# Substitutions in a minibinder against a RelE/ParE family toxin

The target is a type II toxin-antitoxin system RelE/ParE family toxin from Robertmurraya.

Target sequence: MEKILKQTEKKNKHLYSELIKKRQEIVNDPLIGTKLKGDLKEFRSLDFKFKGHELRICYAYYQEDNHVVFLYAGTRENFYDEVKRYVNR

Starting binder: DNSSYRAFMFTVRLGSRTYVYLAIFAEEDDRGSIFLQSSDGDSLIASNISREEFERRTREALREFLRSQ

Folding the sequences together gives this model.
Amino acid sequence: MEKILKQTEKKNKHLYSELIKKRQEIVNDPLIGTKLKGDLKEFRSLDFKFKGHELRICYAYYQEDNHVVFLYAGTRENFYDEVKRYVNR
Amino acid sequence: DNSSYRAFMFTVRLGSRTYVYLAIFAEEDDRGSIFLQSSDGDSLIASNISREEFERRTREALREFLRSQ
């Protein structure tokens, strides 16, 4: 049990580090992500791989203020539904 | 069986300081972690929390974030 919990903590910390790197990449170049469509047209997404999984970060870029707002990241499965769930409350 | 992740990443203010709130849930392990990052470094503020606790804490944080927008 303790060994499994430590492995989980380490794995989540690795993903944390990767997400922080991706956040920095987006802040440095906010147009790198692809604009979403439909209800989420104010948002962009950036795809990346982590340990064989396809992940996607959703963020908004307000060009007038050069301001980036991050919202969600997750495996591409259910990505749209998860973002909508959280945006709509 | 299914290896997937959910993560929430947004800015929070605590006093005069701004932090990046980053919460990660590993579906395969059914365990989550929550981090706060600032210019001075990062902190692991929750480790190996259950799905219920993860959803409760992230929902509260997201509500505060959306209210501040």

All structures and outcomes here come from computational prediction, not from measurement.

## F8H+A26M

In the starting design, our baseline, binder F8 rests against target Y72 and Y86, while binder A26 just grazes target N12. The mutant comes out far behind in the prediction and is dropped. It cannot be placed reliably on the target. A more polar histidine may suit the tyrosines poorly, or methionine may not fit at position 26.

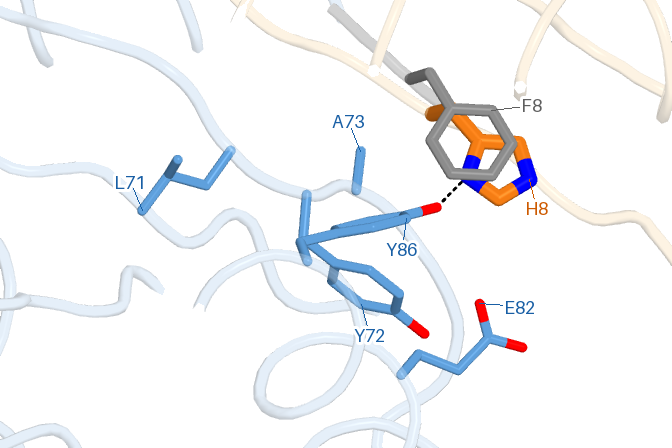
F8H near target Y72 and Y86, with the old side chain gray, the new one orange and target residues blue. The close-ups each come from a single predicted structure, whose polar contacts are dashed; a bond that most other predictions lack is treated as absent in the text.

## T11D+L22I

Binder T11 hardly reaches target R23, and binder L22 lies against the target helix at Y16, L19 and I20. Predicted binding is improved, making this mutant the baseline. D11 forms a salt bridge with R23. I22 keeps Y16 and I20, while binder M9 picks up L19. The new charge pair is a plausible cause, though it is not tested alone.

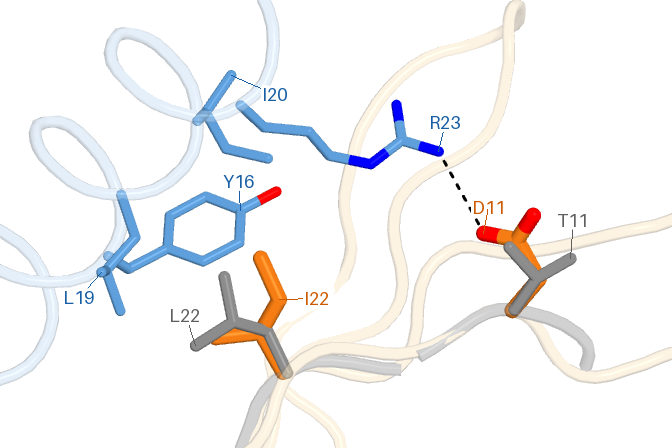
T11D and L22I beside target Y16, L19, I20 and R23.

## V12L+L14E+I22L+S33D

Binder V12 and L14 have no lasting target contact, I22 touches target Y16 and I20, and S33 hydrogen-bonds to target N12. Predicted binding is essentially unchanged, so the baseline stays. L22 regains target L19. D33 keeps the hydrogen bond but puts a negative charge near target E9. Unless effects cancel, leucine and isoleucine serve similarly at position 22.

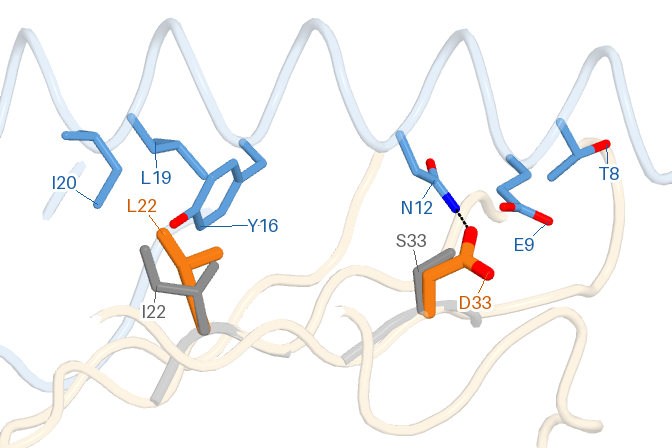
I22L and S33D with target E9, N12, Y16, L19 and I20.

## M9V+R31Q

Binder M9 touches target L19, R23, I57 and F70, and its backbone pairs with L71. Binder R31 leans on target T8. Computed binding holds level, and neither substitution is kept. V9 retains only F70 and the backbone bond, while Q31 still meets T8. Methionine's long reach appears dispensable.

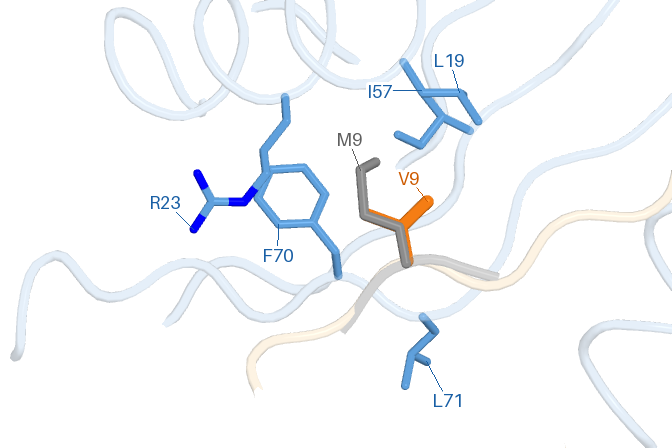
M9V among target L19, R23, I57, F70 and L71.

## S4Q+Y5T+F8V+F35L

Binder S4 touches target T75. Binder Y5 bonds to T75 through the backbone and nestles among target K11, L15, F50 and H53. The binder's F8 contacts target Y72 and Y86, and its F35 covers N12, K13 and Y16.

Computed binding goes down sharply, and the mutant is discarded. Q4 gains a hydrogen bond to T75, but T5 keeps only L15, V8 only Y86 and L35 only Y16. Shrinking three aromatic residues at once probably sacrifices too much buried surface.

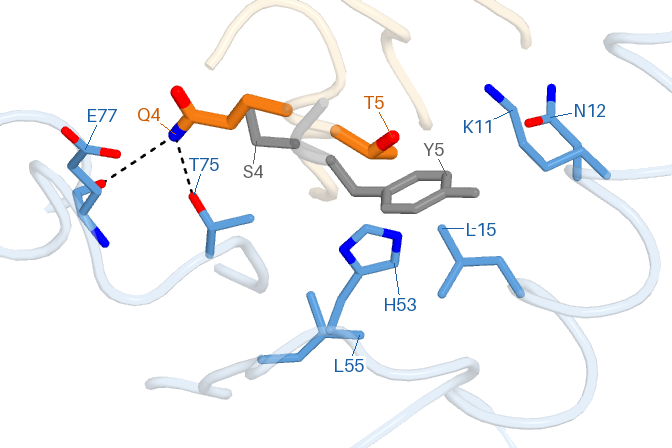
S4Q and Y5T near target K11, L15, H53 and T75.

## D29E+L66R

Binder D29 hydrogen-bonds to target T8 and forms a salt bridge with K11. Binder L66 has no consistent partner in this baseline. The prediction shows little difference, so the baseline stands. E29 keeps the salt bridge but loses the hydrogen bond, and R66 bonds to the backbone of target Y86 and R89. These changes may be minor or may offset each other.

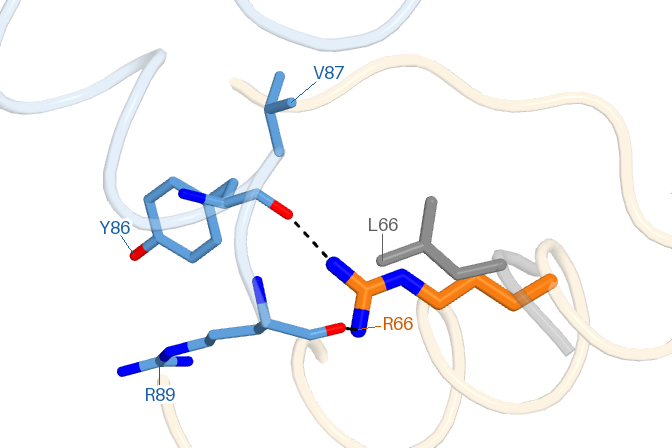
L66R beside target Y86, V87 and R89.

## M9V+A61K

Valine again replaces binder M9, which spans target L19, R23, I57 and F70. Binder A61, in the helix, makes no regular target contact. Predicted binding stays about the same, and the pair is set aside. V9 holds F70 and the L71 backbone as before. K61 finds no partner, which may explain why its charge is tolerated.

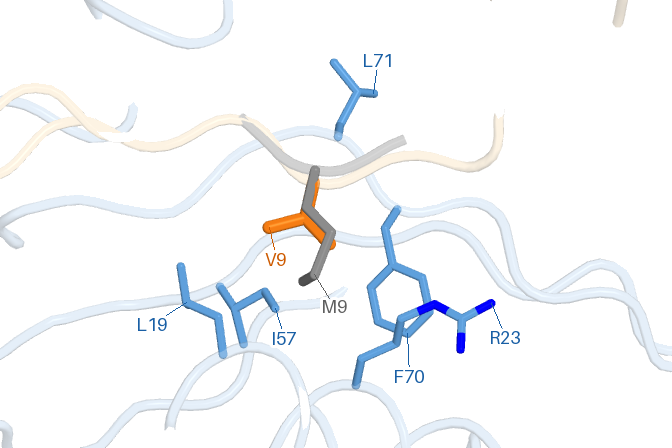
M9V with target L19, R23, I57, F70 and L71.

## M9V+L66R

This mutant shortens binder M9, with its reach from target L19 to F70, and replaces the unengaged binder L66. It comes out level in the prediction and is not adopted. V9 still touches F70, while R66 lies against target R89 and bonds to the Y86 backbone. Again, arginine's added contacts bring no clear benefit.

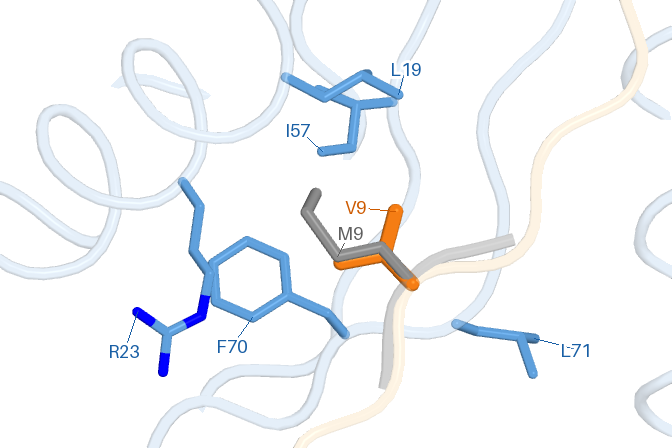
M9V facing target F70 and L71, with L19, R23 and I57 also shown.

## M9V+R31Q+A61K+L66R

Four familiar substitutions now meet. Binder M9 contacts target L19, R23, I57, F70 and L71, binder R31 touches target T8, and binder A61 and L66 lack steady partners. Computed binding goes up, and all four enter the baseline.

V9 keeps F70 and L71, Q31 keeps T8, K61 stays free, and R66 bonds to the Y86 and R89 backbone. Binder Y5 adds target L55, as it also does in the neutral pairs. The contacts do not explain the gain, although small effects may be adding up.

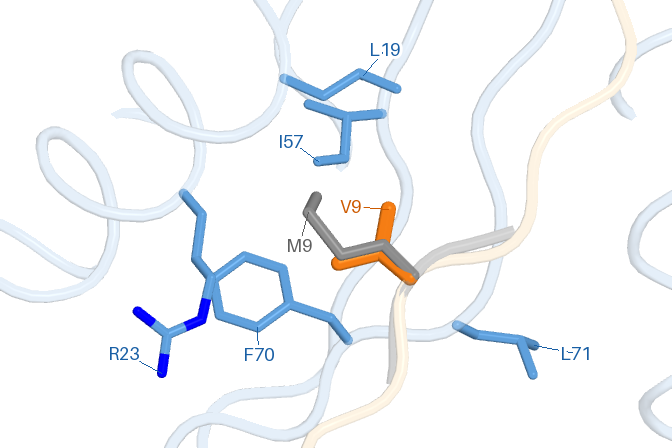
M9V in the combined mutant, with target L19, R23, I57, F70 and L71.

## A7M+D11R+S33A+D42W

Binder A7 sits against target A73 and pairs with its backbone. The binder's D11 bridges to target R23, while its S33 and D42 hydrogen-bond to N12 and Y16, respectively. Predicted binding is greatly reduced, and the baseline is retained. No dependable complex emerges. Possible causes include crowding at position 7, repulsion between R11 and target R23, and the removal of hydrogen-bonding groups.

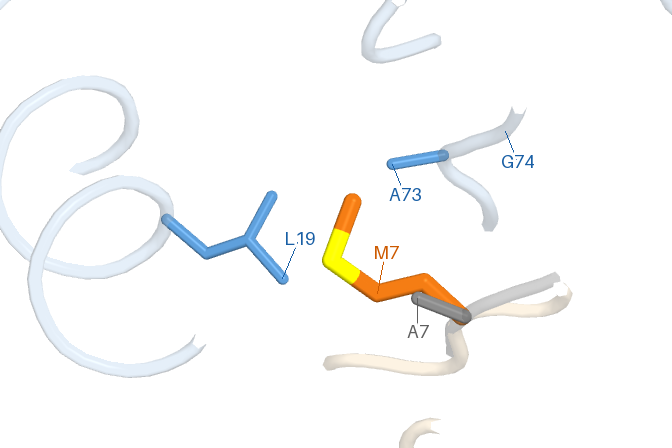
A7M laid onto the baseline's pose, near target L19, A73 and G74.

## R6Q+F10E+D11T+I22Y

Binder R6 lies along target Y72 and forms a salt bridge with E82, despite the nearby positive R85. The binder's F10 brushes target L71, D11 pairs with R23, and I22 contacts Y16, L19 and I20.

The mutant falls far behind in the prediction and is rejected. Y22 keeps the helix contacts and E10 merely skims target F70. Q6 offers E82 only a hydrogen bond, and T11 scarcely reaches R23. Losing both salt bridges is a likely contributor.

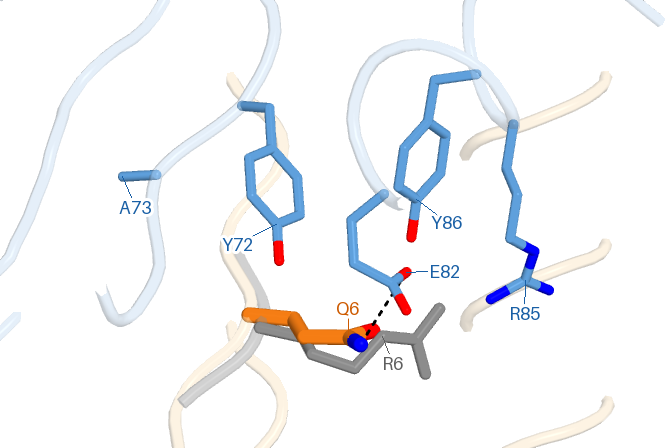
R6Q near target Y72, E82, R85 and Y86.

## A7G+Q37M

Binder A7 sets its methyl group against target A73, and binder Q37 touches target I20. Computed binding goes down, so neither is carried forward. M37 still meets I20. G7 preserves the backbone pairing but loses the side-chain contact, and binder R6 slips off target Y72. Glycine may leave a gap and loosen the strand.

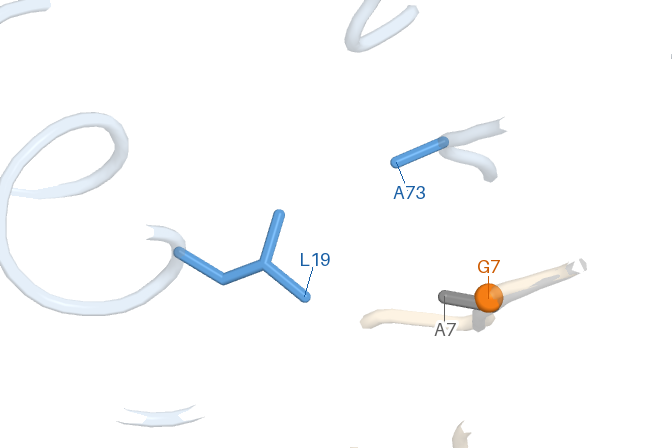
A7G with target L19 and A73.

## A7L+I22V

Binder A7 fits against target A73, while binder I22 covers target Y16, L19 and I20. Here predicted binding is reduced, and the baseline remains. L7 reaches further, adding target L15, L19 and G74, but binder V9 loses its backbone bond to target L71. V22 retains only Y16. Leucine may wedge the strands apart, and valine may be too short.

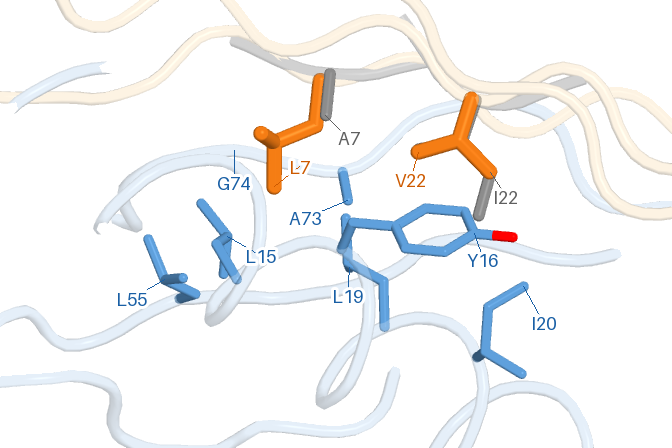
A7L and I22V among target L15, Y16, L19, I20 and A73.

## R6I+Q37F

Binder R6 engages target Y72 and E82, and binder Q37 rests on target I20. This pair comes out behind in the prediction and is dropped. F37 adds target Y16, but I6 only brushes Y72 and A73. The added aromatic contact apparently cannot make up for the lost salt bridge and packing.

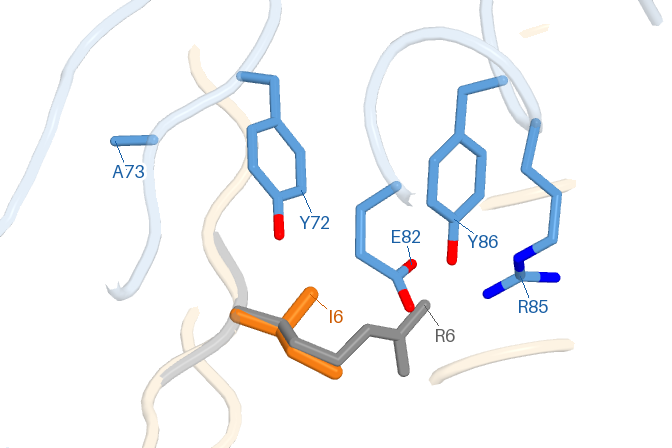
R6I beside target Y72, A73 and E82.

## R6P+F35I

Binder R6 supplies the salt bridge to target E82, and binder F35 spreads over target N12, K13 and Y16. Computed binding drops steeply, leaving the baseline in place. The mutant has no trustworthy bound arrangement. Proline removes the charge and probably distorts the strand that pairs with the target, while isoleucine lacks phenylalanine's broad face.

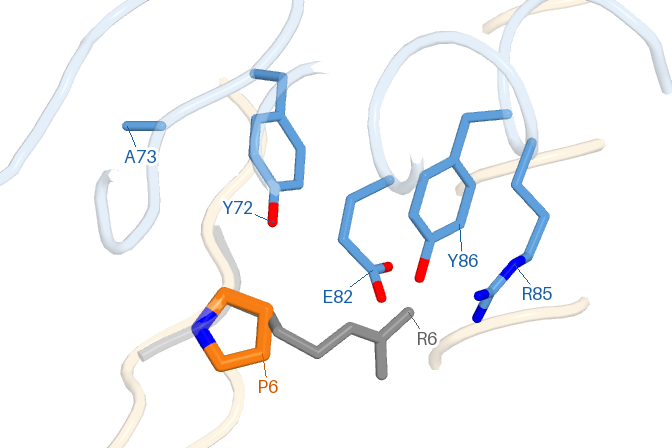
R6P near target Y72, E82 and R85.

## T18S+A26V

Binder T18 has no persistent target contact, and binder A26 only grazes target N12. The mutant comes out ahead in the prediction and becomes the baseline. S18 remains free, and V26 lightly touches target K11 and N12. Elsewhere, hydrogen bonds appear from the backbone of binder L36 to target Y16 and from binder E55 to target Y86. Any benefit may be indirect, perhaps because valine favors a strand conformation.

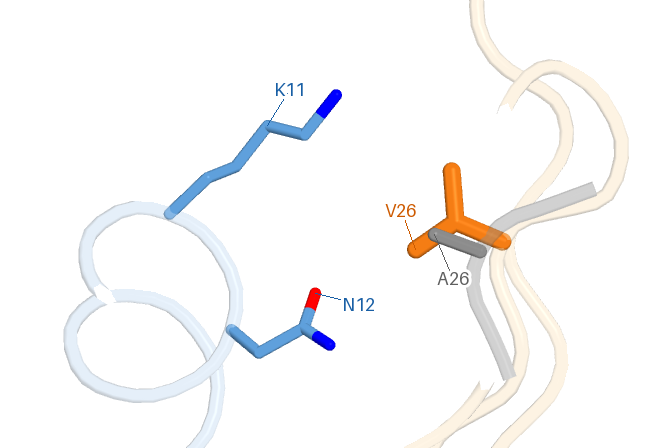
A26V beside target K11 and N12.

## V26H+E55M

Binder V26 skims target K11 and N12. Binder E55 forms a salt bridge with target R85 and a hydrogen bond with Y86. Predicted binding is about unchanged, and the baseline is kept. H26 settles against target T8, and M55 trades the polar bonds for packing against Y86. Those bonds seem replaceable, at least alongside H26.

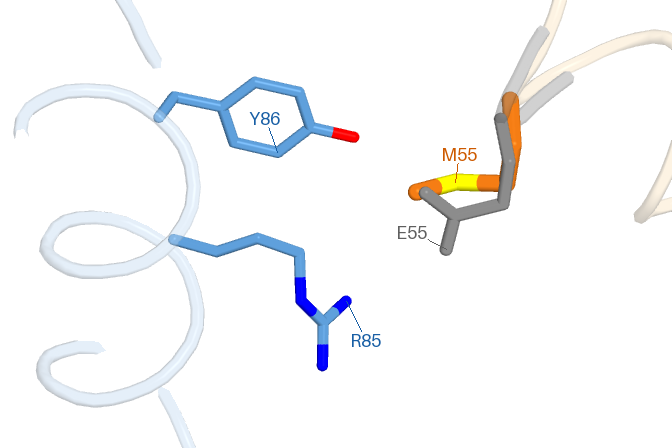
E55M with target R85 and Y86.

## D11K+V20N

Binder D11 pairs with target R23, and binder V20 lies against target I20 and R23. Computed binding goes down by a wide margin, so both are discarded. N20 hydrogen-bonds to R23 but gives up I20, and K11 of the binder hardly contacts R23. As in the other mutants that replace D11, the missing negative charge is a likely culprit, though a polar residue at 20 may also hurt.

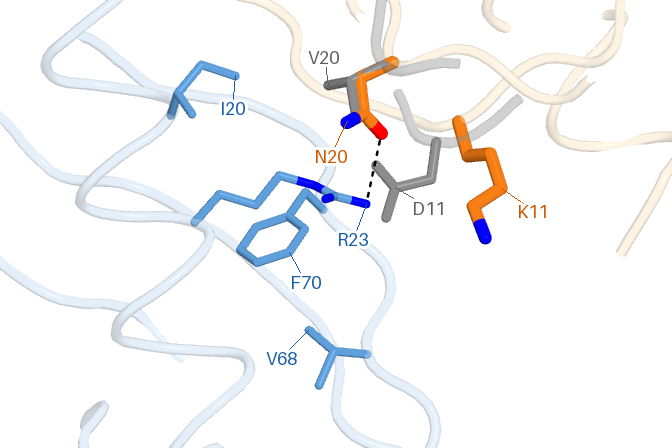
D11K and V20N near target I20 and R23.

## R6V+L62M

Binder R6 contacts target Y72 and E82, while binder L62 leans on target Y86. Predicted binding is reduced, and the mutant is not kept. V6 touches Y72 and Y86 but cannot pair with E82, and M62 shifts to target L71. The lost salt bridge again offers a plausible reason.

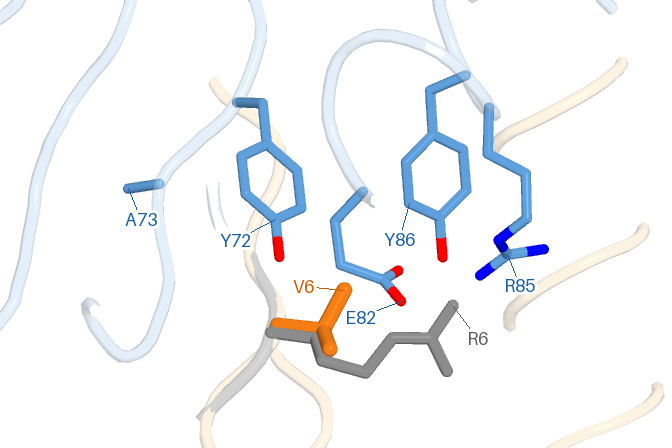
R6V among target Y72, E82 and Y86.

## The resulting design

The best design carries M9V+T11D+T18S+L22I+A26V+R31Q+A61K+L66R. It comes out far ahead of the start in the prediction, with a confidently modelled interface.

Final binder: DNSSYRAFVFDVRLGSRSYVYIAIFVEEDDQGSIFLQSSDGDSLIASNISREEFERRTREKLREFRRSQ

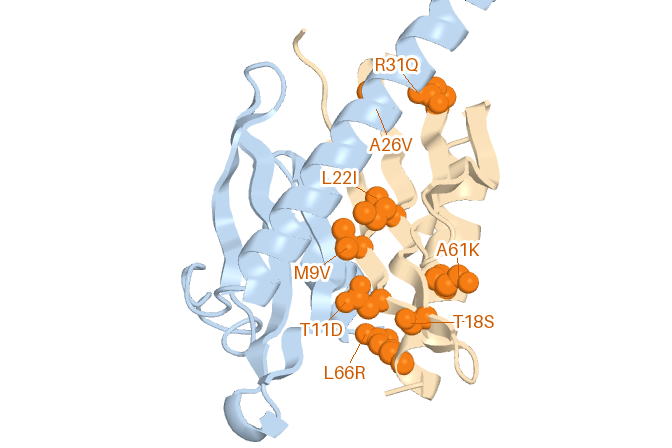
The whole final complex, with the target pale blue, the binder pale orange and side chains that differ from the start as orange spheres.

## What this target wants

No substitution is tested alone, so these preferences are inferences. The predictions favor a binder strand whose positions 5, 7 and 9 pair with the backbone of target T75, A73 and L71. Along it, they favor aromatic residues at 5 and 8, a small alanine at 7, and valine or methionine at 9.

They also favor two charge pairs: binder R6 with target E82, and binder D11 with target R23. Every mutant that gives up either has reduced predicted binding.

Against the target helix from N12 to I20, the modelled interface relies on hydrophobic binder residues: V20, isoleucine or leucine at 22, I24 and F35. Binder S33 and D42 add hydrogen bonds to target N12 and Y16. Positions 12, 14, 29, 31, 55, 61 and 66 appear more forgiving.

The predictions argue against shrinking the aromatic residues, placing glycine or a bulky residue at 7, putting proline in the pairing strand, and facing target R23 with a positive charge.